# Refining a nanobody against a Pseudoalteromonas HTH psq-type protein

The starting design is a 115-residue nanobody (VHH) that sits against a helix near the N-terminus of its target, an HTH psq-type domain-containing protein from Pseudoalteromonas. All structures and binding outcomes here are computed, not measured.

Target sequence: MLNNDPAFIEALKKISVHQLTITEASEQYHIPKRVLYKAARQQQVKQNKQKAYLIATQKRLQQSLRHVELELAGFS

Starting design: QVQLQESGGGLVQAGGSLRLSCAVSGIFFRFANMYWYRQAPGKQRELVAIINTDGTTAYADSAKGRFTISRDNTKNTVYLQMDNLKPEDTAVYYCNALQGTTEYWGQGTQVTVSS

Computed backbone of the complex, before any changes:
Amino acid sequence: MLNNDPAFIEALKKISVHQLTITEASEQYHIPKRVLYKAARQQQVKQNKQKAYLIATQKRLQQSLRHVELELAGFS
Amino acid sequence: QVQLQESGGGLVQAGGSLRLSCAVSGIFFRFANMYWYRQAPGKQRELVAIINTDGTTAYADSAKGRFTISRDNTKNTVYLQMDNLKPEDTAVYYCNALQGTTEYWGQGTQVTVSS
């Protein structure tokens, strides 16, 4: 639980969904730009890893589905 | 199609309680961070409570000690238990979801606290 401040959490959310730039969030929530930039980059790296994991999982599931379909085709 | 449907609003006397619900469909609910916001007439929409995917929570100062956010991943529903309500809690309460970088909003439910 690094930062439980709801203002900080909300600022990062608004940046992540492109509602606010880092500059706008810094002004609105009174958080230094360097702090927001560092946190936003860390969040983006985490999100990119999650997306890559999900893509890889999707491909594995598609392969498994194809295998099952081939086995089922062997039954009449 | 993503839908967030709030319910449980209404008229209540000061000191009373309400439980808001938000039913979510069309996304993987357990991977969404969930938020409650509120907007009183003539004011900006403000954050009330946060519940993350891991169940951790955060509250605005105005909600601490009186409101409790919770989630039920089997029912795809987030809740806001509001106790010891005050007239200044009168607002439209909005459910909000963040999955990845995509944000979704409910239509809102009216909460009116009479003195």

Numbering runs sequentially along each chain and follows no antibody scheme. Target residues are always labelled as such; all others belong to the binder.

Target K13 lies against Y35 and L98, hydrogen-bonds with Y37 and N96, and forms a salt bridge with E103. Y37 also hydrogen-bonds to target E10. Nearby, L47 rests on target P6 and E10, and I50 covers target P6 and I9. Each step makes swaps in the working design, meaning the best one so far.

## Step 1: Y35I, A58P, N96T

Y35 in CDR1 and N96 in CDR3 both meet target K13, while A58 in CDR2 grazes target N4 and I9. Versus the working design, this variant is predicted to bind far worse and is dropped. It has no reliable bound structure. Threonine may be too short to reach the lysine, or proline may distort CDR2.

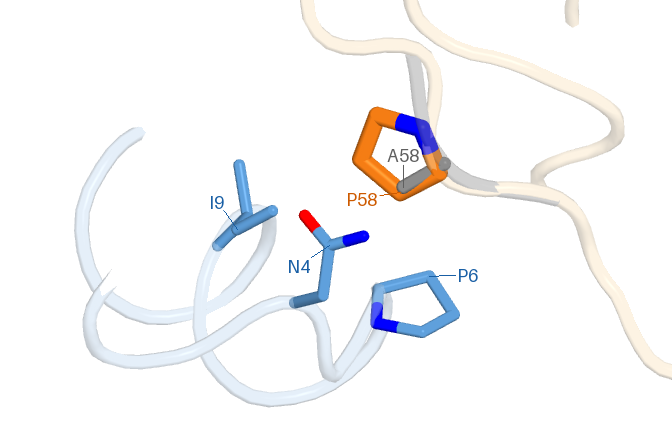
A58P overlaid on the earlier pose near target N4, P6 and I9, with the old side chain gray, the new one orange and target residues blue. In every panel, a dashed line is a polar contact in that particular model; a bond that most other predictions lack is treated as absent in the text.

## Step 2: Y35V, I50T, N96S

Smaller side chains replace Y35 and N96 beside target K13, and polar threonine replaces CDR2's I50 over target P6 and I9. These swaps greatly weaken predicted binding, so the starting design stays. The variant cannot be placed with confidence. Loosening the lysine's surroundings while putting a hydroxyl on a nonpolar patch is a plausible cause.

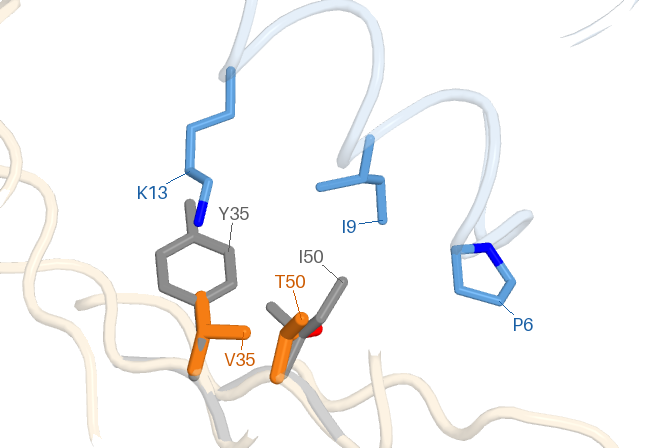
I50T and Y35V overlaid on the earlier pose, with target P6, I9 and K13.

## Step 3: Y35L

Leucine replaces the aromatic ring that leans on target K13. In the model, the Y35L mutant looks like a wash and is not kept. L35 only brushes target I9, and I50 leaves target P6. However, F28 gains target L54, F31 gains target Y53 and L47 gains target I9, which may compensate. The tyrosine itself seems dispensable.

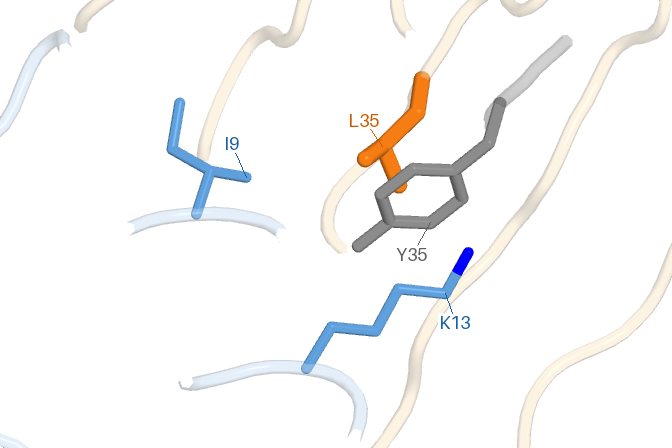
Y35L beside target I9 and K13.

## Step 4: F31Y, T57S, A58T

The old contacts are all faint: CDR1's F31 with target Q50, CDR2's T57 with target N4, and A58 with target N4 and I9. The variant is expected to bind on par with the working design, which stays. Y31 and S57 make no lasting contact. T58 settles on target P6 and I9 as I50 loses target P6, suggesting that packing is merely redistributed.

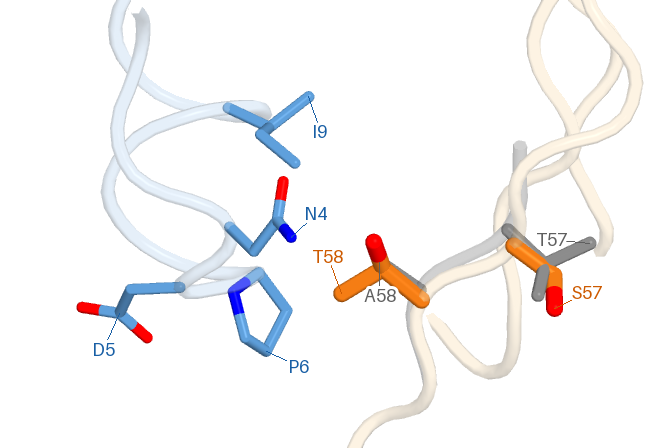
A58T and T57S with target N4, D5, P6 and I9.

## Step 5: F31S, Y35E, N96Q

F31 skims target Q50, while Y35 and N96 flank target K13. Carrying these swaps, the modelled complex appears far less stable, and they are discarded. No trustworthy pose emerges, although glutamate might seem a natural partner for lysine. Every variant altering N96 has fared this way, which hints that its hydrogen bond needs asparagine's exact reach, though no swap isolates it.

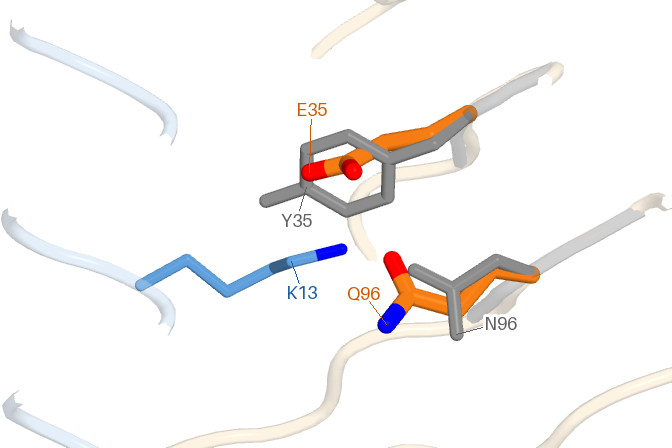
Y35E and N96Q overlaid on the earlier pose, with target K13.

## Step 6: I50V, A58S, T101N

I50 covers target P6 and I9, A58 grazes target N4 and I9, and CDR3's T101 lightly meets target S16, V17 and Q47. Versus the working design, this variant is predicted to bind better, and all three swaps carry forward.

V50 keeps target I9. S58 nestles against target N4 and hydrogen-bonds to its backbone, while N101 bonds to the backbone of target S16. On another helix, F28 gains target Y53 and L54, and F31 gains target Y53. Polar groups pairing with exposed backbone probably help, as may the aromatic packing, but no single swap can take the credit.

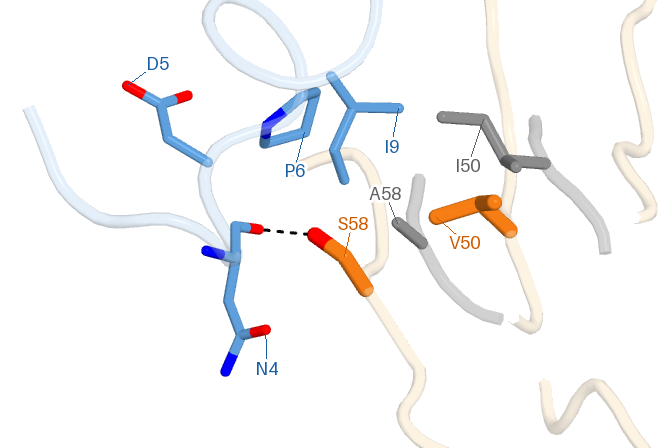
A58S and I50V with target N4, D5, P6 and I9.

## Step 7: R30S, Y35I, T102I

CDR1's R30 has no stable target partner, Y35 now lies on target I9 and K13, and CDR3's T102 brushes target V17. These swaps leave predicted binding about as it is and are not adopted. S30 and I102 behave like their predecessors, while I35 only grazes target K13. Y37 loses its packing on target K13, L47 leaves target P6, and N101 loses its bond to target S16. The contacts do not explain why this costs so little.

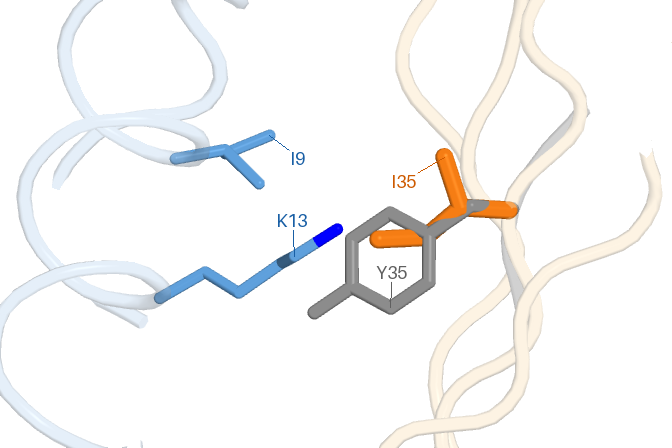
Y35I beside target I9 and K13.

## Step 8: F31L, Y35F, S58N

F31 now spans target Q50, Y53 and L54, Y35 touches target I9 and K13, and S58 bonds to the backbone of target N4. In the prediction, this mutant looks like a setback and is left behind.

L31 misses target Y53, and F35 retains only target K13. N58 hydrogen-bonds to target N4 and reaches target I9, but V50 loses that isoleucine, and T53 loses a hydrogen bond to target K46. Thinner packing on both helices may be responsible.

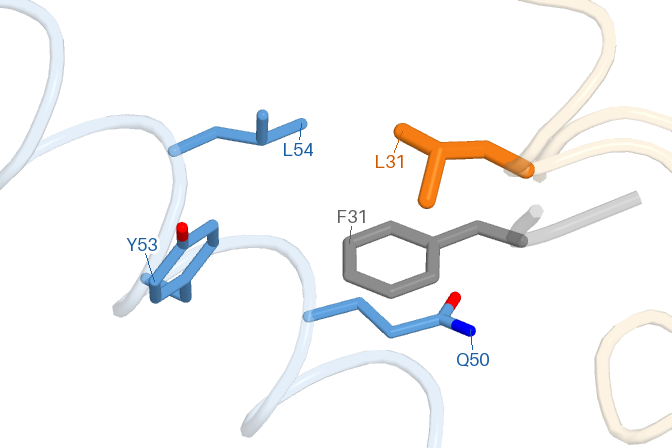
F31L with target Q50, Y53 and L54.

## Step 9: F31T, G100T, N101T

F31 rests on target Q50, Y53 and L54. In CDR3, the G100 backbone hydrogen-bonds to target Q47, and N101 to target S16. The variant is expected to show weaker binding than the working design, which stays.

T31 disengages, and F28 loses target Y53 and L54. T100 just skims target S16 and Q47, while T101 touches target S16 without bonding. Threonine is probably too small to replace the ring and may be too rigid to replace glycine.

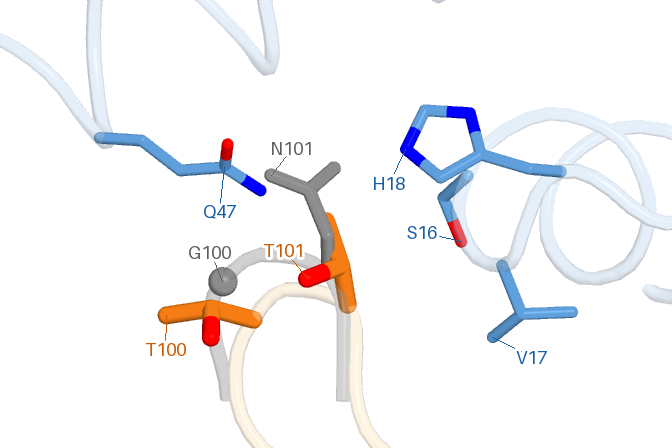
N101T and G100T with target S16, V17, H18 and Q47.

## Step 10: T56V

T56 in CDR2 has no persistent target contact, and valine exchanges its hydroxyl for a methyl group. Carrying T56V, the modelled complex appears more stable, so this becomes the working design. V56 only grazes target N4, but nearby D54 gains a salt bridge with target K46. The benefit may be indirect, with valine settling the loop so that the charges meet.

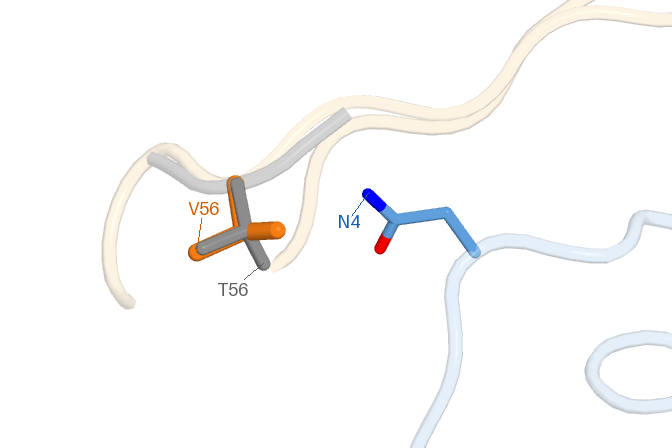
T56V beside target N4.

## Step 11: R30W, T57N, G100K

R30 now brushes target Y53, T57 skims target N4, and the G100 backbone bonds to target Q47. Versus the working design, this variant is predicted to bind worse and is dropped. W30 and N57 find no steady partner. K100 keeps the backbone bond, but N101 loses its own to target S16. Step 7 tolerates that same loss, so the contacts give at most a partial explanation.

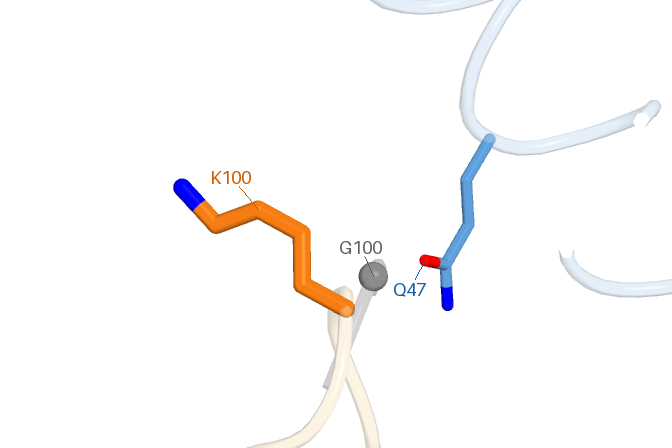
G100K beside target Q47.

## Step 12: R30Y, V56T, N101S

R30 and V56 lightly touch target Y53 and N4, respectively, and N101 bonds to the backbone of target S16. Together, these swaps weaken predicted binding and are not kept. S101 preserves the hydrogen bond, while Y30 and T56 lack lasting contacts. The salt bridge from D54 to target K46 disappears, mirroring step 10 and making the return to T56 the likeliest cause.

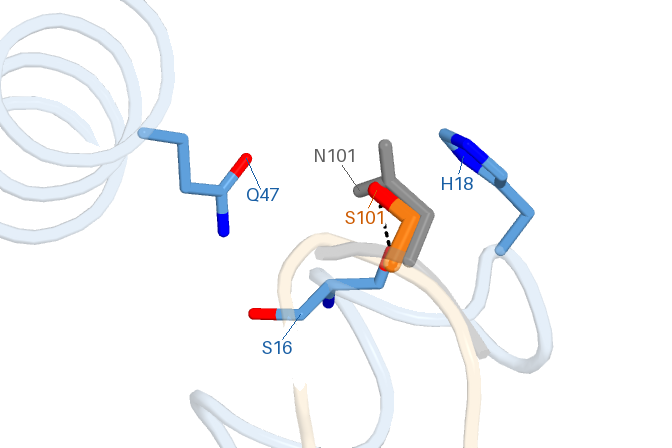
N101S with target S16, H18 and Q47.

## Step 13: V50P, L98D, T102N

V50 sits on target I9, CDR3's L98 lies along target K13, and T102 grazes target V17. In the model, this mutant looks like an improvement, and it becomes the working design.

Each new residue keeps its predecessor's contact, and N101 gains packing against target H18. Aspartate may suit the lysine's positive charge, although no salt bridge from D98 appears, and proline may stiffen the start of CDR2. Their contributions cannot be separated from each other or from that of N102.

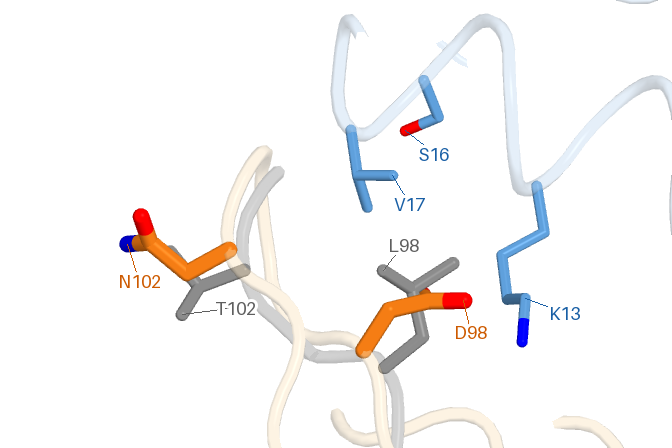
L98D and T102N with target K13, S16 and V17.

## Step 14: S58L, G100Q, E103Y

S58 bonds to target N4, and the G100 backbone to target S16 and Q47. CDR3's E103 pairs with target K13 and touches target V17. The variant is expected to bind far more weakly than the working design and is discarded. Its placement is too uncertain to show contacts, but leucine lacks serine's hydroxyl and tyrosine lacks glutamate's charge, so lost polar anchors are a reasonable guess.

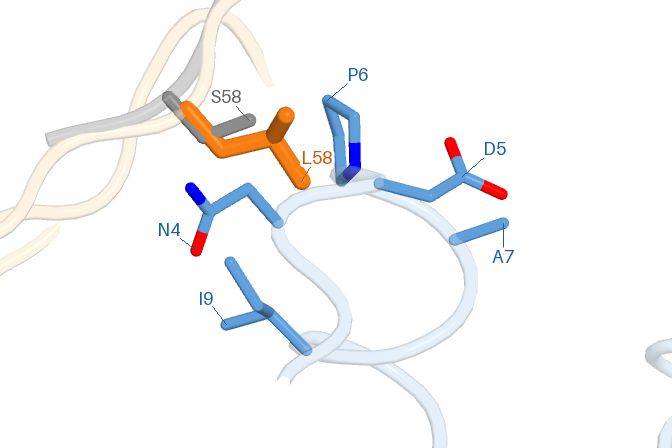
S58L overlaid on the earlier pose, with target N4, D5, P6, A7 and I9.

## Step 15: F31Y, Y59I, G100E

F31 covers target Q50, Y53 and L54, CDR2's Y59 brushes target P6, and G100 bonds to target S16 and Q47. Carrying these swaps, the computed complex appears far less stable, so the working design stays.

Y31 loses target Y53, I59 still grazes target P6, and E100 only skims target Q47 and K51. N101 gains a bond to target S16 but leaves target H18, and E103 takes over D98's packing on target K13. Replacing glycine may rearrange CDR3 unfavorably.

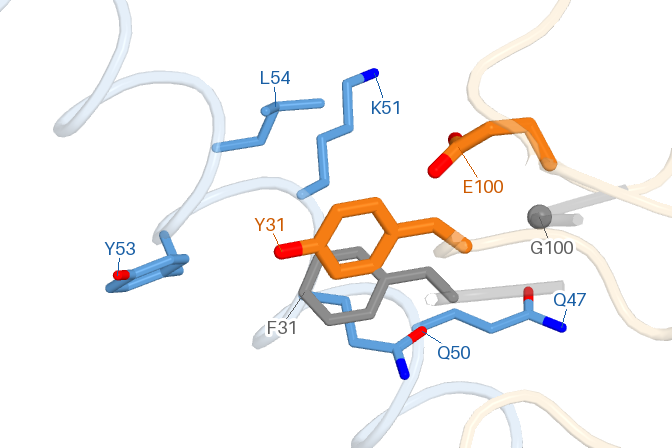
F31Y and G100E with target Q47, Q50, K51, Y53 and L54.

## Step 16: F31Y, N52G, Y59L

F31 lies across target Q50, Y53 and L54, while CDR2's N52 and Y59 lightly meet target K46 and P6, respectively. Versus the working design, this variant is predicted to bind far worse and is dropped. No dependable pose is available. Glycine may loosen the loop facing target K46. F31Y is tolerated in step 4, though it could matter more now that the ring is closely packed.

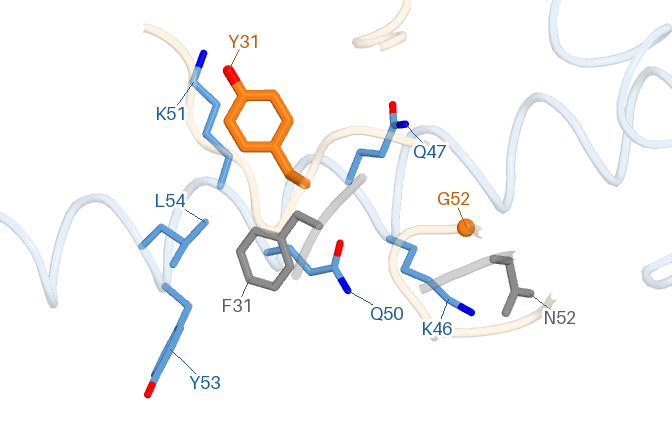
F31Y and N52G overlaid on the earlier pose, with target K46, Q47, Q50, K51, Y53 and L54.

## The resulting design and what the target favors

The best design overall comes from step 13 and carries I50P, T56V, A58S, L98D, T101N and T102N relative to the start. It is predicted to bind far better than the starting design, with moderate confidence in its modelled interface.

Final design: QVQLQESGGGLVQAGGSLRLSCAVSGIFFRFANMYWYRQAPGKQRELVAPINTDGVTSYADSAKGRFTISRDNTKNTVYLQMDNLKPEDTAVYYCNADQGNNEYWGQGTQVTVSS

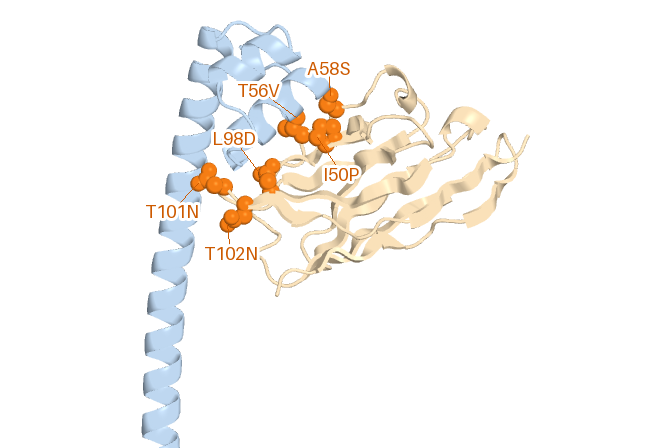
The whole final complex, with the target pale blue, the binder pale orange and side chains that differ from the start as orange spheres.

The predictions favor a polar, acidic setting for target K13: hydrogen bonds from Y37 and N96, a salt bridge from E103, and D98 alongside. Position 35 accepts tyrosine, leucine or isoleucine. Nonpolar L47 and P50 suit target P6 and I9, while the rings of F28 and F31 suit target Y53 and L54.

Around that core, they favor small polar side chains at 58 and 101 to meet the backbone of target N4 and S16, and glycine at 100 for backbone bonds to target S16 and Q47. T53 and D54 engage target K46, with the salt bridge apparently supported by valine at 56.

They argue against replacing N96 or G100, shrinking F31 or N52, and removing the charge of E103. Each of those cautions comes from combined swaps, so the blame on any one position remains an inference.